# Tuning a minibinder against a Paucilactobacillus acetyl-CoA carboxylase

The target is an acetyl-CoA carboxylase from Paucilactobacillus, and the sequence used here may represent a single domain. The site spans several beta strands and their neighboring loops, and includes an exposed strand edge rich in arginine.

Target sequence: MIETVKQASELIIERLDKAFKPKLHHRYQLMVVDNVYDQTYNFFLDIWHQHNRRRSIPLHSVVTYELQFLEQVINQITANTNLTIVYINFHQQRWPLSQRIIYGRTLDVNKQRKS

Starting binder, 66 residues: MTIEVILKKSGYGGYDIEIEFDDEKGVDPVAFLTKKNLLIIIVFYDDKSKKTFEYPLGKKVTIEID

Here is the predicted structure of the unmutated complex.
Amino acid sequence: MIETVKQASELIIERLDKAFKPKLHHRYQLMVVDNVYDQTYNFFLDIWHQHNRRRSIPLHSVVTYELQFLEQVINQITANTNLTIVYINFHQQRWPLSQRIIYGRTLDVNKQRKS
Amino acid sequence: MTIEVILKKSGYGGYDIEIEFDDEKGVDPVAFLTKKNLLIIIVFYDDKSKKTFEYPLGKKVTIEID
């Protein structure tokens, strides 16, 4: 059975909604990892309470290892959440549809050096 | 410095991954499991370099890095 964009995005949003319980002094982000070992894209909810501890809760593993499929899944997720999405191990690849470069340093957007 | 990775069973059929590290030392570790129960830890540094570590699945992994 081949997973559709709708199936993947809805599952991730559902699990995110169940796991994302905003609390004072907690920071949250959605993390997408290019898992070259399994040839999957792995989705996590990252939670920090303190500066030196991060918990990553697995949400879903997208087995369709195509960047265009992933871009479509991400577009559906961003339409339904305001969480920052960080990309790990994408090596500045380019999104096929938008043509934007995937800036993949974890926390480059969220490092807050001058936020 | 020391990076500790602790796996705890999750309600979603996998593991929650807790990582303790000093984020003021210019490191950003990320961890995930493969289908063959290999724990992959990628440490990103401020200079845009990375180091990858591979461990068999266990409750706790401790890594010493420069």
């Amino acid at each position: 059975m081949i997973e559709t964009v709708k199936q993947a995005s809805e599952l991730i949003i559902e699990r995110l909604d169940k796991a994302f319980k905003p609390k004072l002094h907690h920071r949250y982000q959605l993390m997408v990892v290019d898992n070259v070992y399994d040839q999957t894209y792995n989705f996590f909810l990252d939670i920090w309470h303190q500066h030196n501890r991060r918990r990553s809760i697995p949400l879903h593993s997208v087995v369709t290892y195509e960047l265009q499929f992933l871009e479509q899944v991400i577009n559906q997720i961003t339409a339904n959440t305001n969480l920052t999405i960080v990309y790990i191990n994408f090596h500045q690849q380019r999104w096929p549809l938008s043509q934007r470069i995937i800036y993949g340093r974890t926390l480059d957007v969220n490092k807050q050096r001058k936020s | 410095m020391t990076i500790e990775v602790i796996l705890k069973k999750s309600g979603y059929g996998g593991y929650d991954i807790e990582i303790e590290f000093d984020d003021e030392k210019g490191v950003d570790p990320v961890a995930f499991l493969t289908k063959k129960n290999l724990l992959i830890i990628i440490v990103f540094y401020d200079d845009k370099s990375k180091k990858t570590f591979e461990y068999p699945l266990g409750k706790k992994v401790t890594i010493e890095i420069d």

All structures here are predicted, and each effect on binding is judged from the computed interface, with nothing measured.

In the starting model, the binder's second strand pairs with the target's edge, with binder I17, I19 and F21 making backbone hydrogen bonds to target S56, R54 and N52. The third, fourth and fifth strands cover the surface around target M31, V33, Y37 and I88. Each step mutates the baseline, meaning the best design so far.

## 1. E20->T and K50->E

Binder E20 forms a salt bridge with target R53, while binder K50 hydrogen-bonds to target N89 and H91. The variant scores above the starting design and becomes the baseline.

T20 only grazes target N52 and R53, and E50 keeps just the hydrogen bond to H91. These thinner contacts do not explain the gain. Replacing lysine with glutamate may suit a basic target, but neither mutation is tested alone.

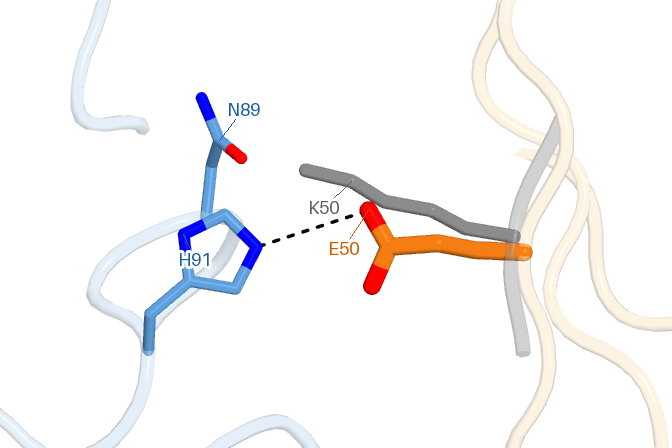
K50->E beside target N89 and H91, with the old side chain gray, the new one orange and target residues blue. Dashes in these pictures mark polar contacts in a single prediction; only those that persist from model to model count as bonds in the text.

## 2. K35->R and E54->D

Binder K35 lies in a loop against target D38 and bonds to it through its backbone, and binder E54 hydrogen-bonds to target Y37. The pair scores level with the baseline, which stays.

R35 adds a salt bridge to target D38, while the shorter D54 loses hold of Y37. A gain may cancel a loss, or neither contact may matter much.

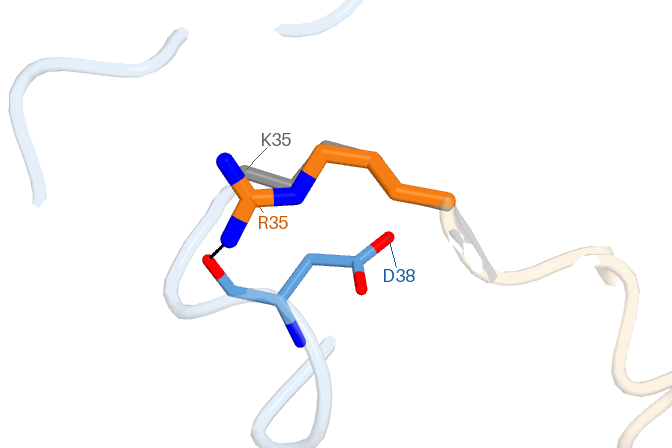
K35->R next to target D38.

## 3. D16->Y, I17->E and D23->E

On the pairing strand, binder D16 makes a salt bridge with target R55, and I17 bonds to the backbone of target S56. Binder D23, in a loop, brushes target H51. This combination scores far below the baseline and is dropped.

The binder shifts, none of the new residues holds a contact, and the backbone bonds to target S56, R54 and N52 all disappear. Putting a charge in place of isoleucine may disrupt the pairing, though the lost salt bridge could also contribute.

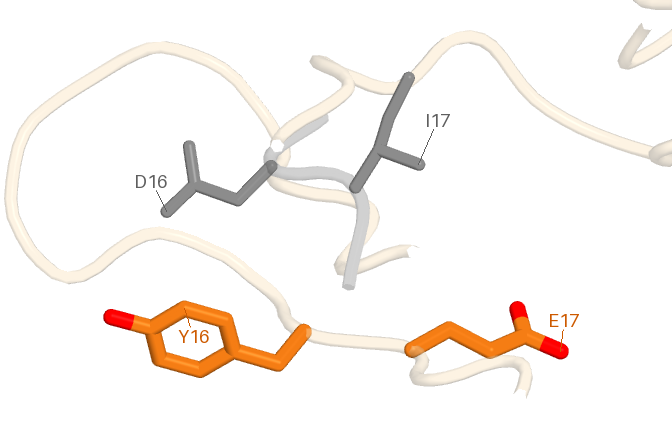
D16->Y and I17->E, with the earlier binder superimposed on the variant's pose.

## 4. F21->N and D28->V

Binder F21 pairs with the backbone of target N52, and binder D28 forms salt bridges with target R54 and R105. The score is essentially unchanged, so the baseline stands.

N21 preserves the backbone bond, which needs no aromatic ring. V28 gives up both salt bridges and rests against target R105, suggesting that those charge pairs are dispensable in this setting.

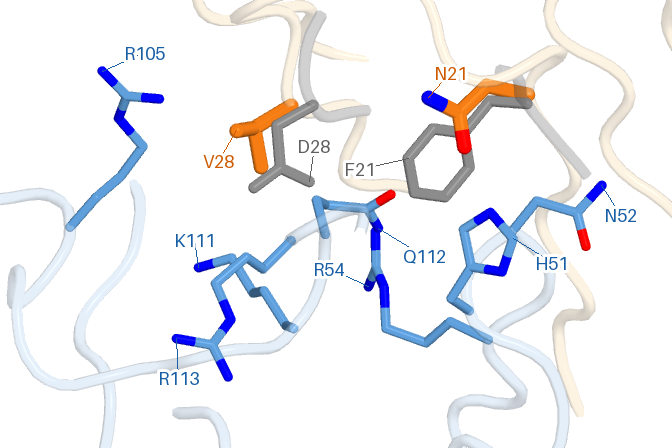
D28->V and F21->N among target residues including H51, N52, R54 and R105.

## 5. E18->I, T20->V and P29->M

Binder E18 leans on target R55, T20 lightly touches target N52 and R53, and the backbone of P29 hydrogen-bonds to target R54. Together the mutations score far below the baseline, and none is kept.

In a shifted pose, M29 reaches target V86, I88 and R105. Other contacts form around target R53 and R54, but binder V30 leaves target M31 and I88, and binder D28 loses its salt bridge to R54. The long methionine plausibly displaces V30 from its patch.

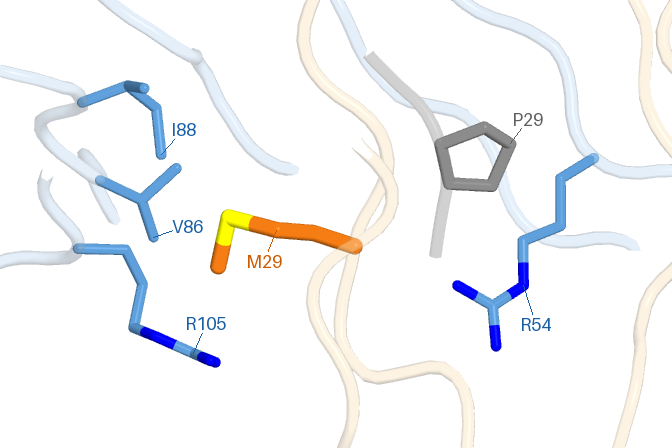
P29->M with target R54, V86, I88 and R105, the earlier binder overlaid on the variant's pose.

## 6. P29->V and L38->F

Binder P29 offers its backbone to target R54, whereas L38 has no stable contact with the target. The result scores below the baseline and is set aside.

V29 retains the bond and F38 remains off the interface, yet binder I42 and E50 lose target N89 and H91. The effect looks indirect, perhaps arising from the loss of proline's rigidity or from the added bulk at position 38.

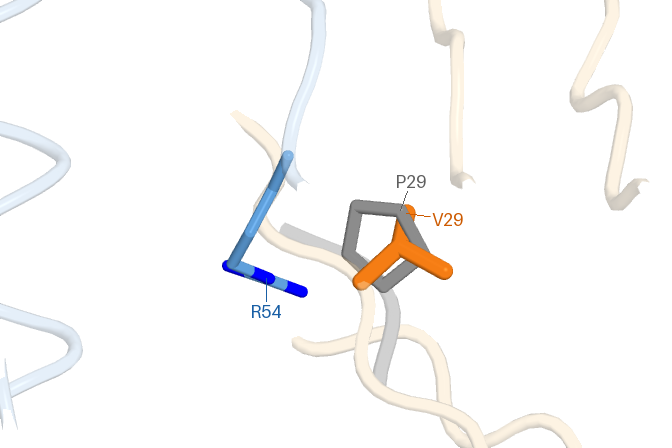
P29->V beside target R54.

## 7. K35->E and I42->D

Binder K35 sits against target D38, and binder I42 against target N89. With both made acidic, the design scores below the baseline and is discarded.

E35 keeps its backbone bond but brings a negative charge close to target D38. D42 hydrogen-bonds to target N89, while binder E50 loses H91. Charge repulsion and the cost of stripping water from an aspartate are both reasonable explanations.

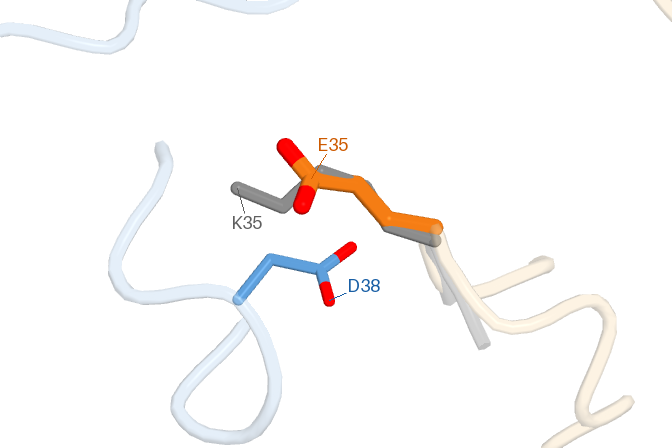
K35->E alongside target D38.

## 8. F21->V and T52->D

Binder F21 ends the strand pairing at target N52, and binder T52 just reaches target Y37. The baseline holds, as this variant scores below it.

V21 still makes the backbone bond, and D52 has no lasting contact, so the contacts say little about why. Since asparagine is tolerated at position 21 in step 4, loss of the ring alone is an unlikely cause.

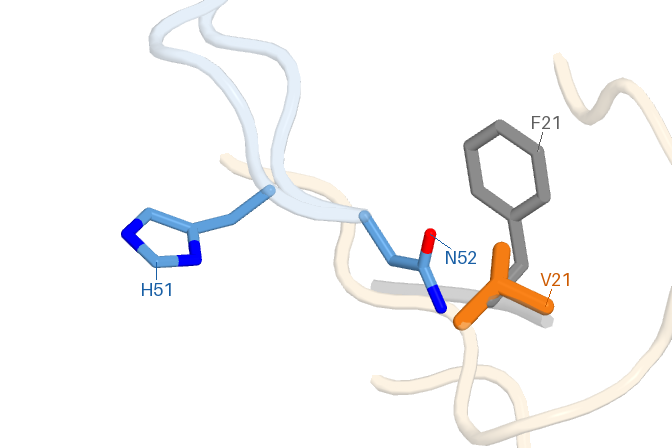
F21->V near target H51 and N52.

## 9. D28->E and V30->M

Binder D28 bridges target R54 and R105 and touches L107, while binder V30 rests on target M31 and I88. The longer pair scores below the baseline and is not adopted.

E28 keeps both salt bridges and meets target W48, and M30 stays on the same patch. Farther away, binder I42 and E50 lose target N89 and H91, as in step 6. The extra length may lift the neighboring strands off the surface.

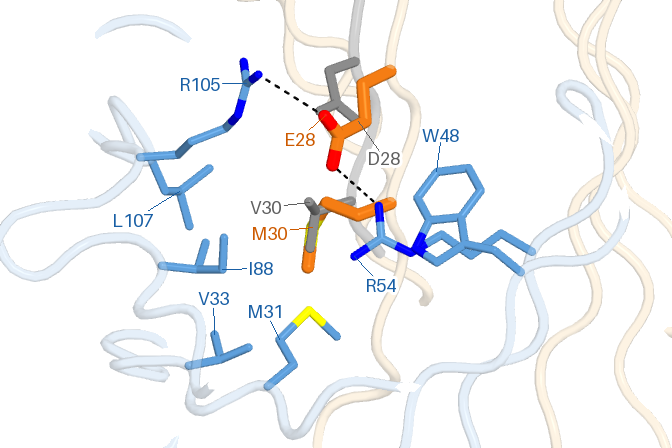
D28->E and V30->M with target residues including M31, W48, R54, I88 and R105.

## 10. F32->V and K35->L

The ring of binder F32 lies among target V33, N35, Y37 and F44, and binder K35 contacts target D38. This design scores far below the baseline and goes no further.

The binder cannot be placed reliably, so there are no new contacts to interpret. Valine probably covers too little of the surface the ring occupies, although a leucine beside target D38 may share the blame.

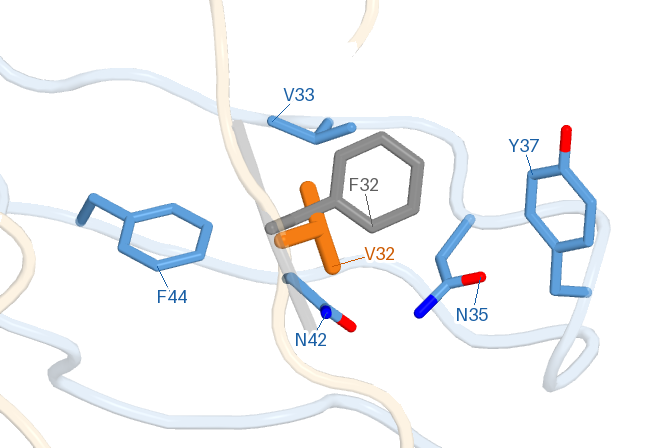
F32->V with target V33, N35, Y37, N42 and F44.

## 11. I40->R, F44->L and Y45->L

Binder I40 touches target Y37, the binder's own F44 lies on target I88 and R105, and binder Y45 has no regular partner. Scoring far below the baseline, the triple mutant is rejected.

Again the prediction gives no trustworthy arrangement. A long, charged arginine may fit poorly where isoleucine meets target Y37, but three changes in the fourth strand cannot be untangled here.

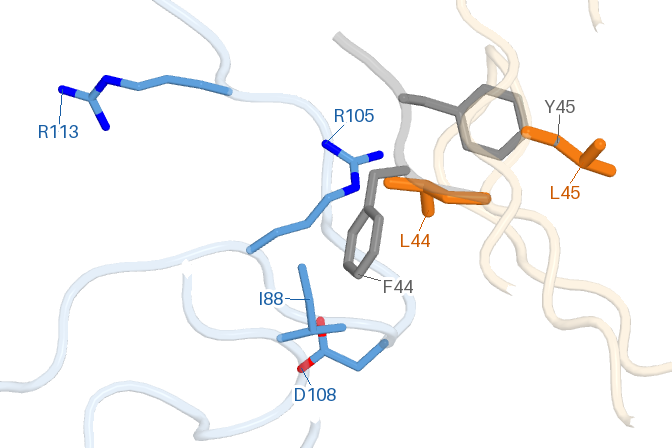
F44->L and Y45->L with target I88, R105, D108 and R113.

## 12. V30->T and Y45->R

Binder V30 covers target M31 and I88, and binder Y45 makes no consistent contact. The variant scores on a par with the baseline and is not carried forward.

T30 covers the same residues, and R45 skims target L107. Threonine has nearly the shape of valine, so this result and step 9 suggest that size matters more than strict hydrophobicity at position 30.

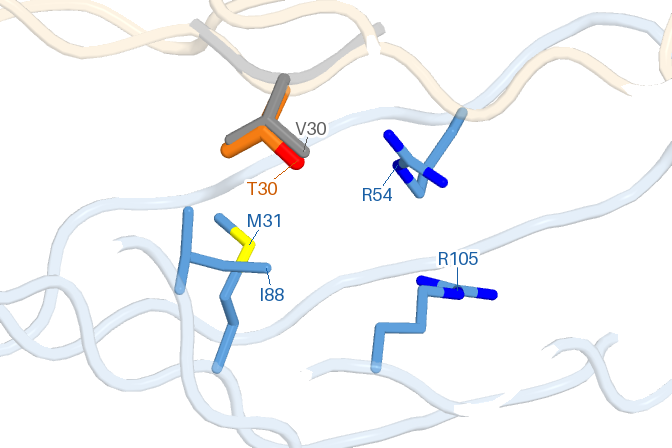
V30->T among target M31, R54, I88 and R105.

## 13. D16->E and D46->E

Binder D16 pairs its charge with target R55, while the binder's loop residue D46 has no steady partner. Lengthening both leaves the score about where it was, and the baseline remains.

E16 keeps the salt bridge and reaches target I57, and E46 grazes target L107. Binder E18 moves from target R55 to R53. The row of arginines seems to accommodate several arrangements of acidic side chains.

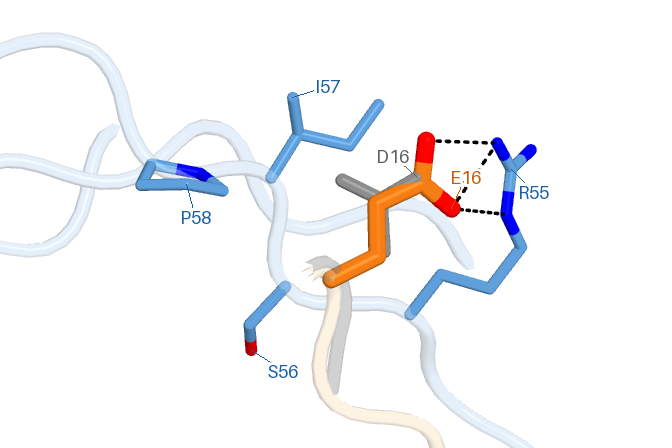
D16->E beside target R55, S56, I57 and P58.

## 14. I17->D and E54->H

Binder I17 pairs with the backbone of target S56, and binder E54 bonds to target Y37. The mutant scores far below the baseline and is abandoned.

No dependable pose emerges. Since step 2 tolerates losing the contact at binder position 54, suspicion falls on D17. Aspartate is a poor strand former, and step 3 also has an acid at this position.

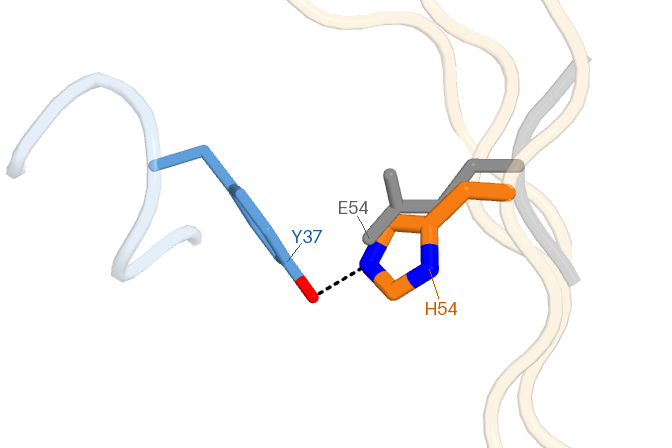
E54->H with target Y37.

## 15. Y12->F and F21->W

Binder Y12, in a loop, touches R15 on a target helix, and binder F21 makes its backbone bond with target N52. This pair scores above the baseline, and both mutations are carried forward.

F12 now nestles among target R15, K18, A19, I57 and L59. W21 keeps the pairing, adds a hydrogen bond to target N52 and spreads along H51 through R54. Removing a hydroxyl may let one ring settle on a nonpolar patch, while the larger indole offers more surface. Either or both could supply the gain.

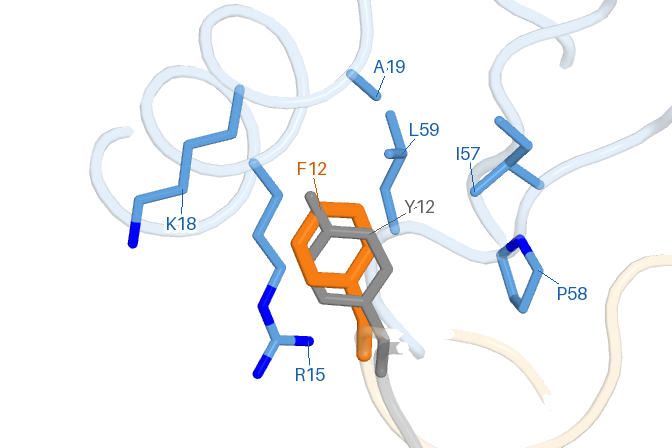
Y12->F with target R15, K18, A19, I57, P58 and L59.

## 16. D16->E, F32->Y and E54->K

Binder D16 now contacts target R55 and I57. Binder F32 lies among target V33, N35, Y37 and F44, and binder E54 bonds to Y37. The design scores about even with the baseline, which is retained.

E16 and Y32 keep the same partners, while K54 touches target Y37 without the hydrogen bond. Binder D28 and D46 slip off target L107. That a charge reversal is tolerated suggests little depends on the acid at position 54.

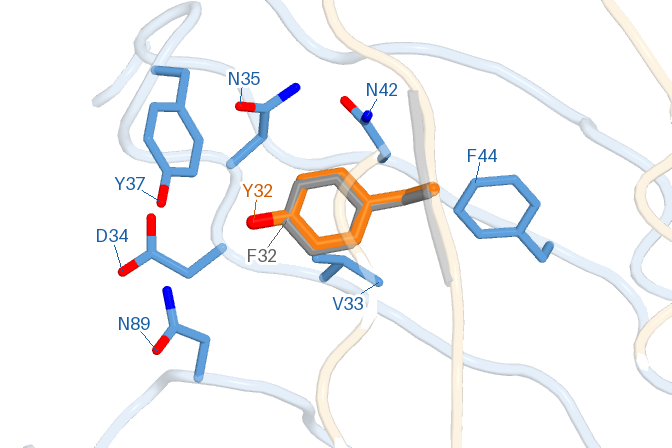
F32->Y amid target residues including V33, N35, Y37 and F44.

## 17. D16->E and E54->K

The same mutations at binder D16, beside target R55 and I57, and binder E54, beside target Y37, now come without the tyrosine. There is no appreciable change in score, and the baseline stays.

E16 and K54 behave as before, and binder L33 gains a backbone bond to target N35. Comparison with step 16 isolates F32->Y, which appears roughly neutral in this background.

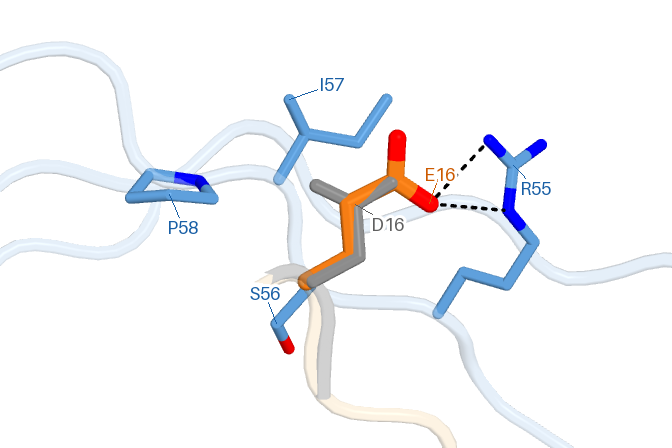
D16->E along target R55, S56, I57 and P58.

## 18. I17->V, E18->M and D23->E

Binder I17 pairs with target S56, E18 forms a salt bridge with target R53 and touches R55, and D23 now contacts target H51 and N52. The variant scores much like the baseline and does not replace it.

V17 preserves the backbone bond, M18 lies on target R55 with no salt bridge, and E23 disengages. Valine, unlike the acids tried at position 17, shares isoleucine's nonpolar, beta-branched character, which likely keeps the strand in place.

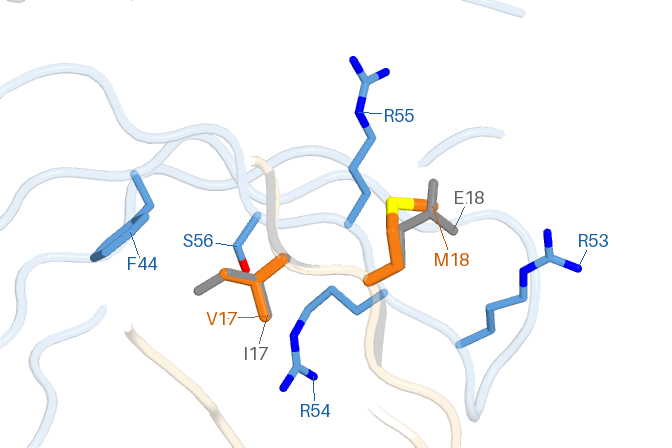
I17->V and E18->M with target F44, R53, R54, R55 and S56.

## 19. F32->Y, L33->V and F44->Q

Binder F32 contacts target V33, N35, Y37 and F44, and binder L33 brushes target N35, D38 and N42. Binder F44 rests on target I88 and R105. The combination scores above the baseline and takes its place.

Y32 keeps its neighbors except target Y37, and binder V33 remains peripheral. Q44 leaves target I88 but stays on R105, which gains a salt bridge from binder E50 and a backbone hydrogen bond from binder D28. A slimmer, polar glutamine may let that arginine settle among the acids. F32->Y looks neutral earlier, but no single mutation can be credited here.

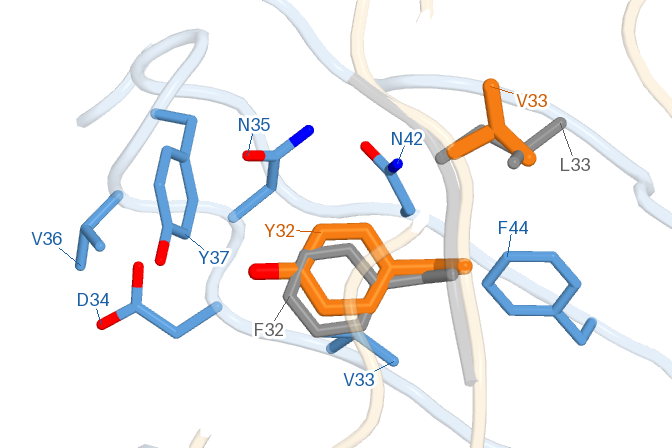
F32->Y and L33->V with target residues including V33, N35, Y37, N42 and F44.

## The resulting design and what the target favors

The best design comes from step 19 and scores far above the start, with a confidently predicted interface. It carries Y12->F, E20->T, F21->W, F32->Y, L33->V, F44->Q and K50->E.

Final binder: MTIEVILKKSGFGGYDIEITWDDEKGVDPVAYVTKKNLLIIIVQYDDKSEKTFEYPLGKKVTIEID

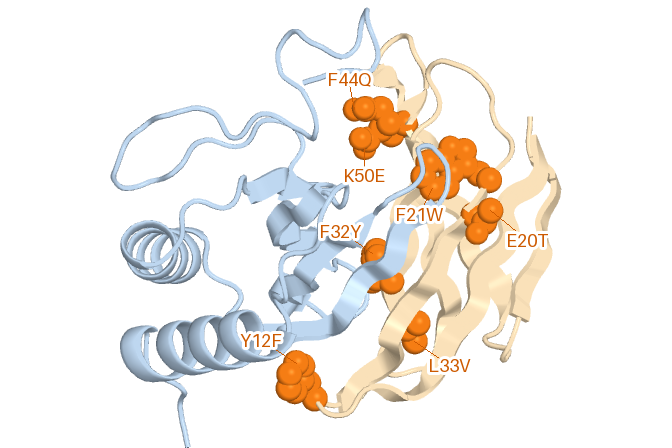
The whole final complex, with the target pale blue, the binder pale orange and side chains that differ from the start as orange spheres.

The predictions favor a binder whose positions 17, 19 and 21 pair with the backbone of target S56, R54 and N52, with isoleucine or valine at 17. Aromatic rings flank that pairing in the best design: phenylalanine at 12 against target R15, K18, I57 and L59, and tryptophan at 21 along target H51 to R54.

Across the adjoining surface, the models favor proline at binder position 29, a compact branched residue at 30 over target M31 and I88, and phenylalanine or tyrosine at 32. Lysine or arginine suits position 35 beside target D38, and isoleucines at 40 and 42 cover target Y37 and N89. Acids at binder positions 16, 18, 28 and 50 meet the target's arginines, with glutamine at 44 beside target R105, although the salt bridges from 18 and 28 appear expendable.

The changes to avoid, for predicted binding, are an acid at binder position 17, 35 or 42, replacement of the proline at 29, a long side chain at 30, a small one at 32 and arginine at 40. Each is seen only alongside other mutations, so these warnings remain inferences, best supported at position 17.